# Designing a minibinder against a Pseudomonas PAAR domain-containing protein

How does a helical binder grip a surface where positive charges lie among hydrophobic side chains and exposed backbone? This site on a PAAR domain-containing protein from Pseudomonas poses that problem: covering nonpolar groups is favorable, but taking water away from polar ones is costly unless they find new partners. All structures and outcomes here are computed, and none is a measurement.

The target sequence: MQQNYLLTISDLFLTRKGVRCGACSEVAILDDGVEVDRVVFSGKTTHFRRCYKGKPGLSAVITSGPGSIEMKPGLLGMTTDKVVGAYPV

The starting 92-residue minibinder: NISEDYLFERAMQAAENKDKKAFKKILKEFAKMSDSPAELAYIYLDALVGFEPKRGKKLRKKYLKDGVIYKIVDGMSMGQADAFLMSKFFNQ

Folding the sequences together gives this model.
Amino acid sequence: MQQNYLLTISDLFLTRKGVRCGACSEVAILDDGVEVDRVVFSGKTTHFRRCYKGKPGLSAVITSGPGSIEMKPGLLGMTTDKVVGAYPV
Amino acid sequence: NISEDYLFERAMQAAENKDKKAFKKILKEFAKMSDSPAELAYIYLDALVGFEPKRGKKLRKKYLKDGVIYKIVDGMSMGQADAFLMSKFFNQ
Repeated sequence: MQQNYLLTISDLFLTRKGVRCGACSEVAILDDGVEVDRVVFSGKTTHFRRCYKGKPGLSAVITSGPGSIEMKPGLLGMTTDKVVGAYPV
Repeated sequence: NISEDYLFERAMQAAENKDKKAFKKILKEFAKMSDSPAELAYIYLDALVGFEPKRGKKLRKKYLKDGVIYKIVDGMSMGQADAFLMSKFFNQ
């Protein structure tokens, strides 16, 4: 079963002498505390979104670089899974 | 912003469904709300995997390595970045 996640990094920047600069943050994807994948964000922004597909129960942590990371299930359905998690209301 | 997240998810769903017209339309609206050319570039590369899995995986690996695509689009306006990315990856 594959689940879509919304993966969001906030405050992707470094501050040097009061100026926001571009940054690179590495994010580990964890399955029950074990790293199973790694993704990278490079940019300069307060809010940067990506999709991620994987098994249910995954979480994410930043291992290198600035910001904070959030990994939430997406509300839209999956393309290859016969089970769709849409809410009627 | 919930509206931005919703537009983002709809754009990615369009890519998954191989609906290029819907993807382009929705992403144009998203690009008005985002201030990050890099985010837009990542959306295009992730979406390309939906449209063309083999080509998309190859190009995503190439352009995300060492922040290459961010360095290319940095300094562009969102409109400039959108036009550039569409032409580079999706203009067939």

In the starting model, binder helices 1 and 3 lie against the target's strands and neighboring loops. Binder E4, D5 and E39 form salt bridges with target R49, binder D46 with target R50, and binder E16 with target K53. Each candidate is made from, and compared with, the parent sequence, meaning the best design so far.

1. Would swapping the parent sequence for the F8S, E9D variant improve our hit? No, a large setback is predicted. In helix 1, binder F8 rests against target L6, R49, R50 and C51, while binder E9 hydrogen-bonds to the backbone of target L75. With both side chains shortened, the binder cannot be placed reliably. Either mutation could be responsible, and neither is kept.

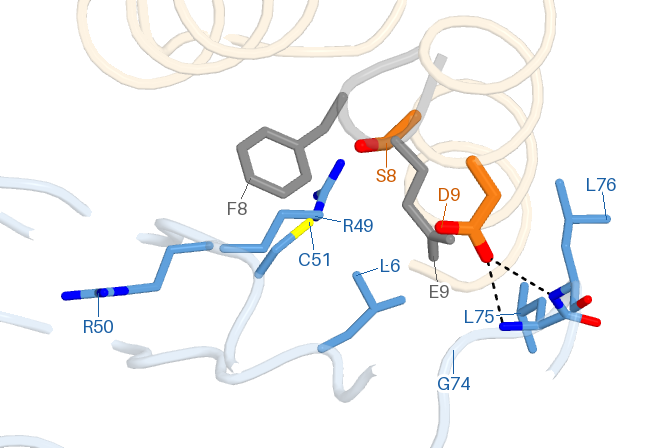
F8S and E9D near target L6, R49, C51 and L75, with old side chains gray, new ones orange and target residues blue. In every panel, a dashed line is a polar contact in that particular model; the text follows the consensus of the predictions, so the two can differ.

2. Are N1S and F30W tolerated without loss of affinity? Yes, and predicted affinity even improves. Binder position 1 has no lasting target contact in either form. In helix 2, W30 lies against target R49 as F30 does, while binder D35 loses its hydrogen bond to target T45. The larger ring may cover the arginine better, though its effect is not isolated. This candidate becomes the parent sequence.

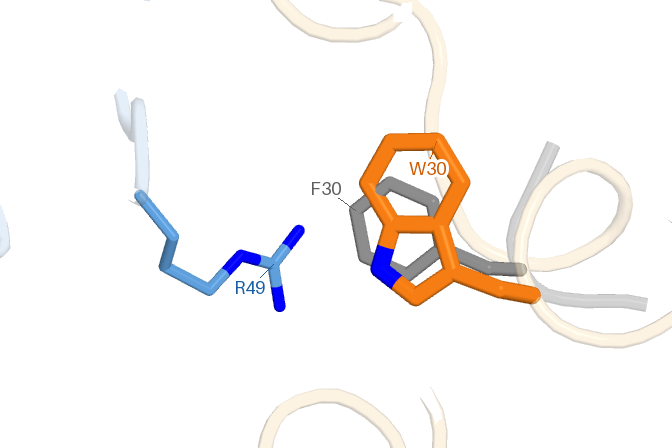
F30W beside target R49.

3. Should D46N and R60L go into the affinity-maturation round? No; in the model they severely undermine binding. Neutralizing binder D46, in helix 3, removes its salt bridge with target R50. Leucine at binder position 60, in helix 4, removes a positive charge near that same arginine, but any relief from repulsion appears insufficient. The binder shifts, and its E16 parts from target K53.

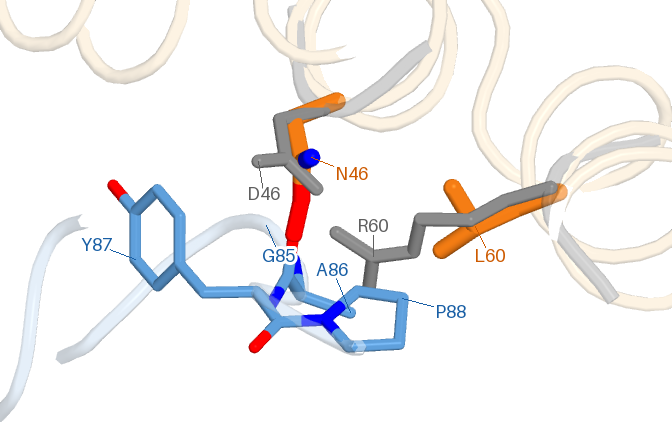
D46N and R60L near target G85, A86, Y87 and P88, with the old binder laid onto the new pose.

4. Would the M12I, D46N variant bind more weakly than the parent sequence, or more strongly? Much more weakly, the prediction says. Binder I12, in helix 1, retains methionine's contact with target C51, but binder N46 again gives up the bridge to target R50, and the pose shifts. Two setbacks sharing D46N suggest that this charge matters, although each includes another mutation.

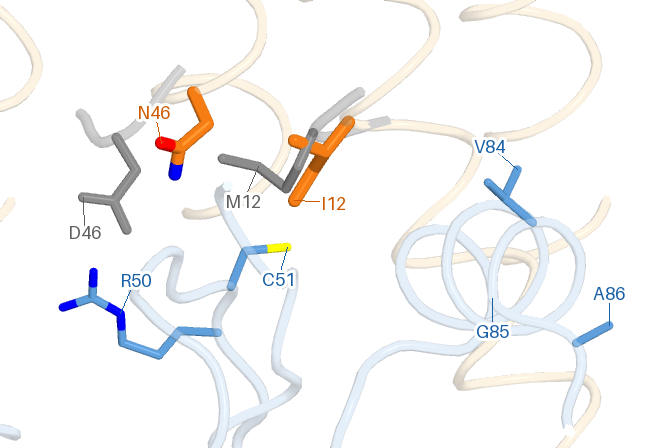
M12I and D46N with target R50, C51, V84, G85 and A86.

5. What happens to binding when the binder carries Y42H and R60K? It is predicted to deteriorate sharply. Binder Y42, in helix 3, nestles against target F41, F48 and R50 and hydrogen-bonds to the backbone of target S42. Histidine keeps that bond but loses target F41, while binder K60 leaves a positive charge near target R50. Reduced aromatic packing is a plausible cause, though the lysine may contribute.

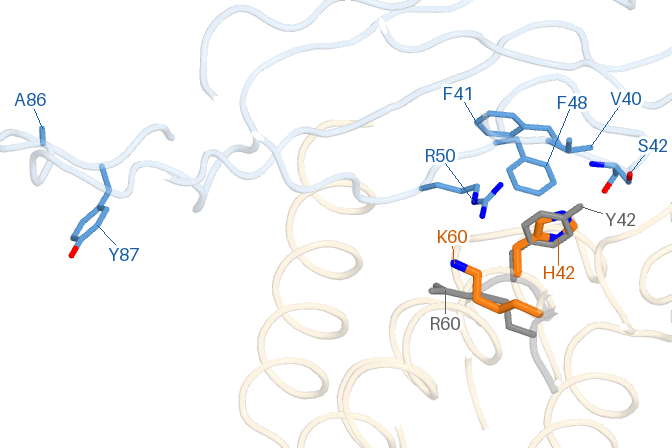
Y42H and R60K with target F41, S42, F48 and R50.

6. The budget covers only variants that improve binding. Does K18L with R60A qualify? It doesn't; computed binding falls steeply. Binder loop position 18 has no stable contact before or after. A60 removes the like charge beside target R50, yet the binder shifts and its Y42 loses contact with target F41 and its bond to target S42. A new bridge from binder D74 to target K44 apparently cannot compensate. R60 may help set the pose despite its charge.

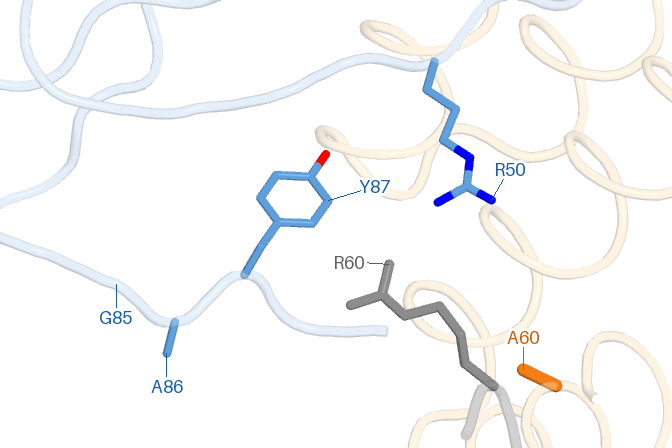
R60A near target R50, G85, A86 and Y87.

7. Would replacing the parent sequence with the E9M, K57Y variant improve our hit? No, the model shows a major setback. Binder E9 hydrogen-bonds to the backbone of target L75 and L76. Methionine still touches that loop but makes neither bond, and the binder docks differently. Binder position 57, in helix 4, stays off the target, so the missing carboxylate, a good partner for backbone NH groups, is the likelier cause.

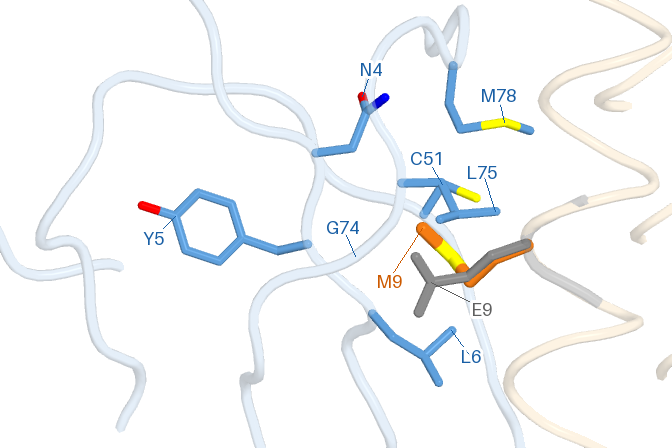
E9M near target L6, G74 and L75, with the old binder superimposed on the new pose.

8. Are R10M and M12G tolerated without loss of affinity? No, much of the predicted affinity is lost. In the parent's helix 1, R10 leans on target L76 and M12 on target C51; the candidate has no dependable bound arrangement. Glycine removes a packing side chain and tends to destabilize helices, which could explain this, but its effect cannot be separated from that of R10M.

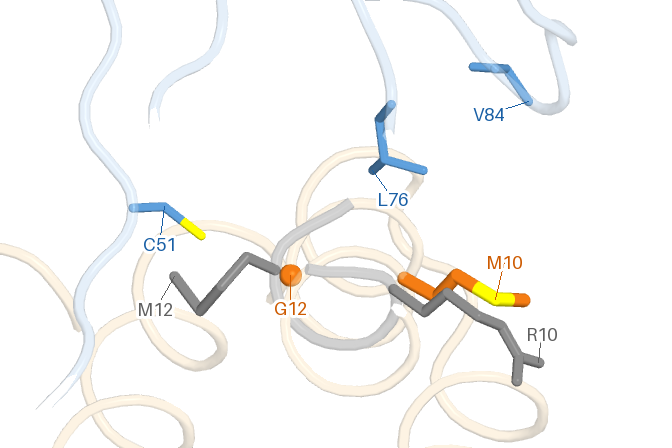
R10M and M12G with target C51, L76 and V84.

9. Should K18Q and E39K advance to affinity maturation? No; they are expected to damage binding badly. Binder K18 has no steady partner on the target, whereas E39, in helix 3, lies against target F48 and holds target R49 by both a salt bridge and a backbone hydrogen bond. Lysine would bring positive charge up to that arginine, which probably explains why no convincing complex emerges.

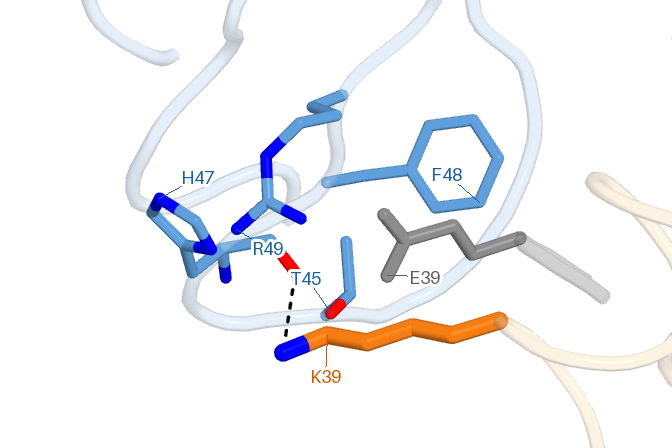
E39K near target T45, H47, F48 and R49.

10. Would the D46E, D74E variant bind more weakly or more strongly than the parent sequence? Far more weakly, by prediction. Both mutations preserve charge, yet binder E46 fails to bridge to target R50, and binder loop position 74 loses its glancing contact with target K44. As the pose shifts, binder W30 and E39 stop packing against target R49. Side-chain length may matter at position 46, though D74E could share the blame.

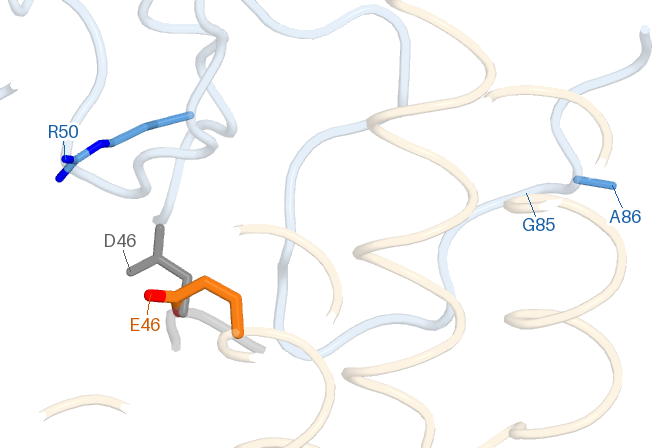
D46E near target R50, G85 and A86.

11. What happens to binding with D5E and E16D, both in helix 1? Modelled binding deteriorates greatly. Binder D5 forms a salt bridge with target R49, but the longer E5 pairs with target K72 instead. Binder D16 keeps the bridge to target K53 while losing touch with target V84. Binder W30, S36 and Y42 also lose packing contacts. Where an acid places its charge seems to matter as well as the charge itself.

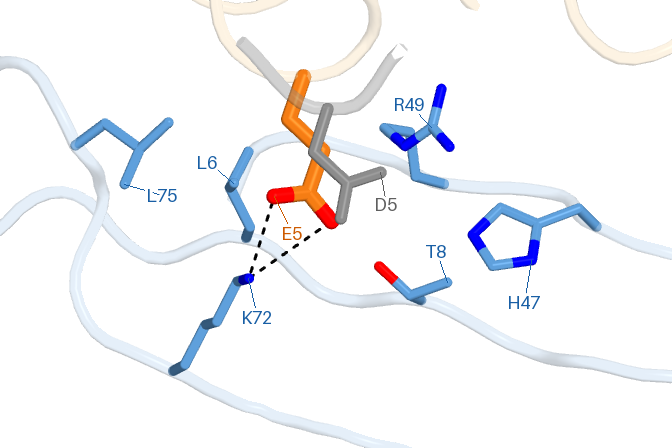
D5E with target L6, R49 and K72.

12. If only improved binders earn a place in the budget, does A11M with S87N qualify? It doesn't; predicted binding is about flat. Neither binder position, in helices 1 and 6 respectively, engages the target before or after. Elsewhere, binder Y42 gains a hydrogen bond to the backbone of target V40, while binder E39 loses its bridge and packing with target R49. These changes may offset each other, and the parent sequence stays.

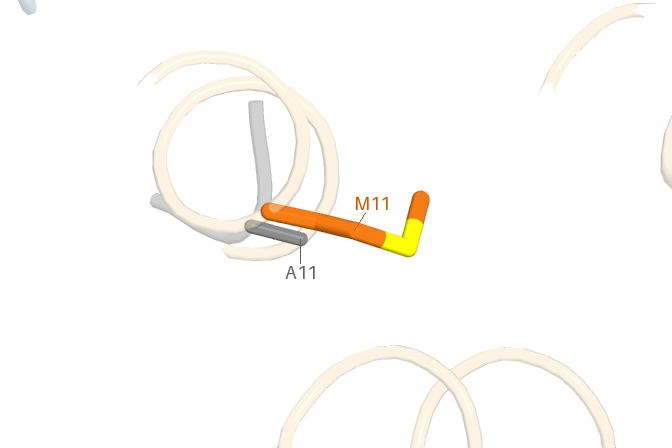
A11M, with no target residue close enough to draw.

13. Would trading the parent sequence for the D5N, E39R variant improve our hit? No, it is a severe setback in the model. Binder D5 and E39 both pair with target R49. Neutralizing one and reversing the other leaves no trustworthy pose, presumably because the arginine's acidic surroundings turn partly repulsive. This agrees with the candidate carrying E39K.

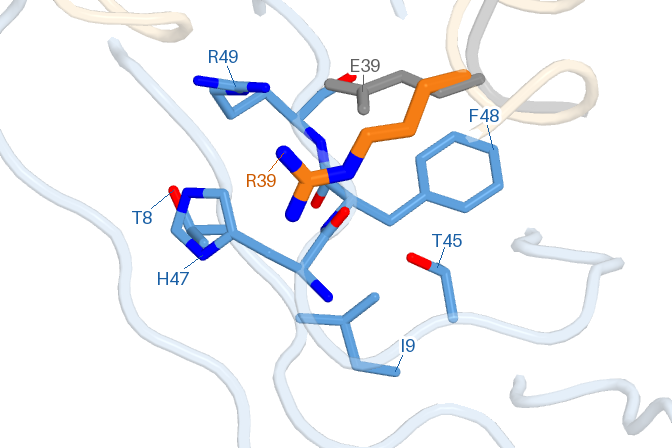
E39R near target T45, H47, F48 and R49, with the variant laid onto the earlier design's pose.

14. Do D5Q and R60M belong in the affinity-maturation round? No; the prediction is much poorer binding. In the parent, D5 touches target L6 and bridges to target R49, while binder R60 sits near target R50. Both replacements are neutral, and the model cannot dock the candidate with confidence. Net charge is unchanged, which suggests that local interactions are what is missed.

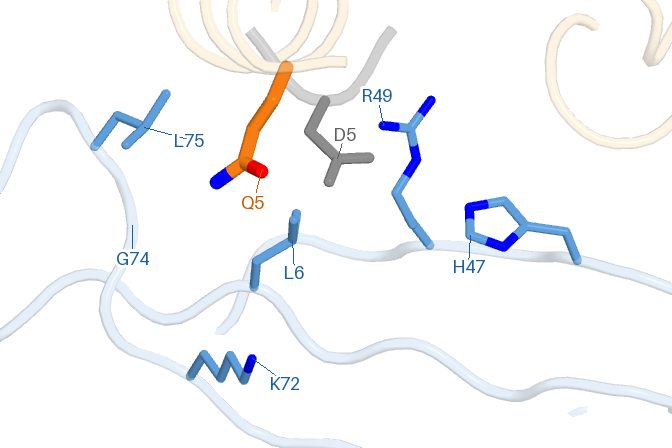
D5Q near target L6, R49 and K72.

15. Would the K61F, D74E variant be a weaker binder than the parent sequence, or a stronger one? Weaker, according to the model. Binder position 61, in helix 4, makes no persistent contact as lysine or phenylalanine, and binder E74 loses only aspartate's faint touch on target K44. The contacts do not really explain the decline.

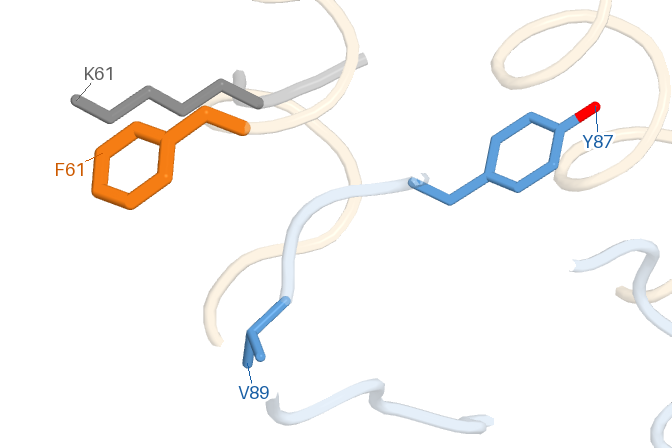
K61F near target Y87 and V89.

16. What happens to binding when helix 1 carries E4A and F8A? It is predicted to improve. Binder A4 gives up a salt bridge and merely grazes target R49. Binder A8 still touches that arginine but loses the ring's contacts with target L6, R50 and C51. Although binder W30 also leaves the arginine, binder D35 regains its hydrogen bond to target T45 and binder Y42 adds one to the backbone of target V40. Smaller side chains may let the binder settle more favorably. Both mutations enter the parent sequence.

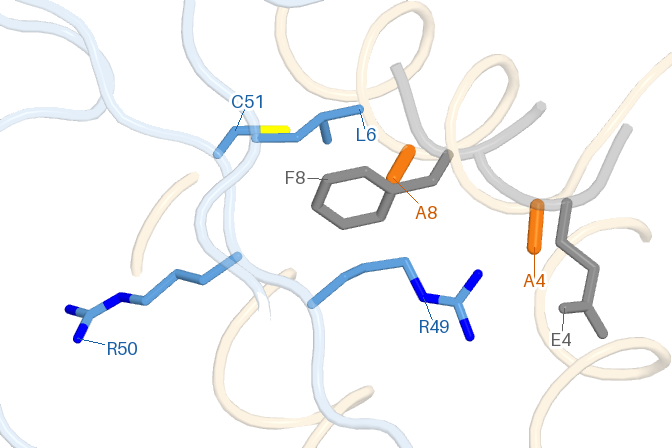
E4A and F8A with target L6, R49, R50 and C51.

17. Are Y6F and E9D tolerated without loss of affinity? No, computed affinity drops heavily. In helix 1, binder Y6 lies against target L75 and L76, whereas F6 meets target L75 and Y87. The shorter binder D9 keeps the backbone bond to target L75 but loses the one to L76. The binder shifts, and its Q13 also leaves target L76. A looser hold on this loop is the likely cause, with either mutation potentially involved.

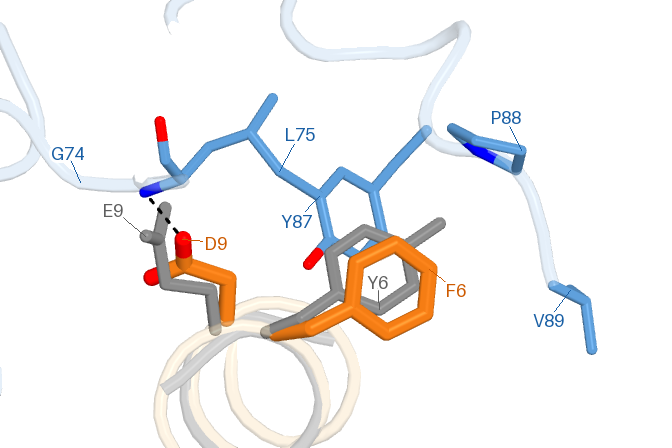
Y6F and E9D near target G74, L75 and Y87, with the old binder overlaid on the new pose.

18. With funds only for better binders, does S3V with A4L qualify? It doesn't; expected binding goes far down. Binder loop position 3 remains off the target, while L4 packs against target R49, which alanine only brushes. Binder W30 returns to that arginine, but binder D35 and S36 lose target T45, and binder Y42 loses its bond to target V40. This undoes the bonds gained in candidate 16, suggesting that bulk here disturbs the fit.

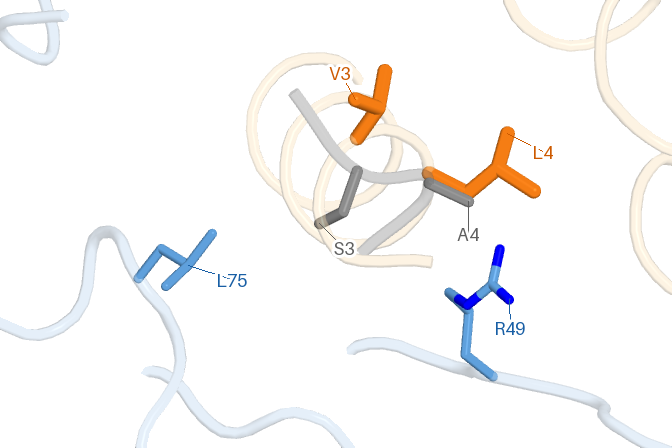
S3V and A4L near target R49 and L75.

The best design is candidate 16, carrying N1S, E4A, F8A and F30W. It is predicted to bind far better than the starting design, and its interface is modelled with confidence.

Its sequence: SISADYLAERAMQAAENKDKKAFKKILKEWAKMSDSPAELAYIYLDALVGFEPKRGKKLRKKYLKDGVIYKIVDGMSMGQADAFLMSKFFNQ

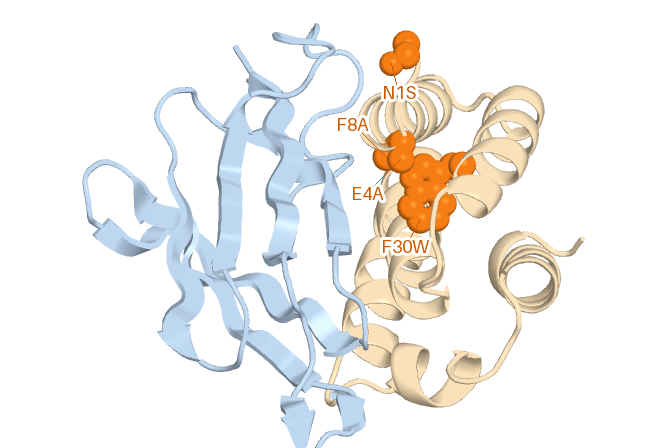
The whole final complex, with the target pale blue, the binder pale orange and side chains that differ from the start as orange spheres.

The predictions favor precisely placed acids facing this target's basic strand residues: binder D5 and E39 at target R49, binder D46 at target R50, and binder E16 at target K53. They also favor glutamate at binder position 9, long enough to bond to the backbone of both target L75 and L76, with binder Y6 and Q13 packed along that loop. Binder Y42 supplies a large aromatic ring against target F41 and F48 plus backbone hydrogen bonds. Binder M12 covers target C51, and binder Y70 covers target G22, S42 and G43.

Because the mutations come in pairs, preferences at single positions remain inferences. Within that limit, the predictions favor alanine at binder positions 4 and 8, tryptophan at 30, and keeping arginine at 60, which in the final model bonds to the backbone of target P88 despite the like charge nearby. They disfavor positive charge at binder position 39, glycine at 12, leucine at 4, and neutralizing or resizing the acids at 5, 9 and 46.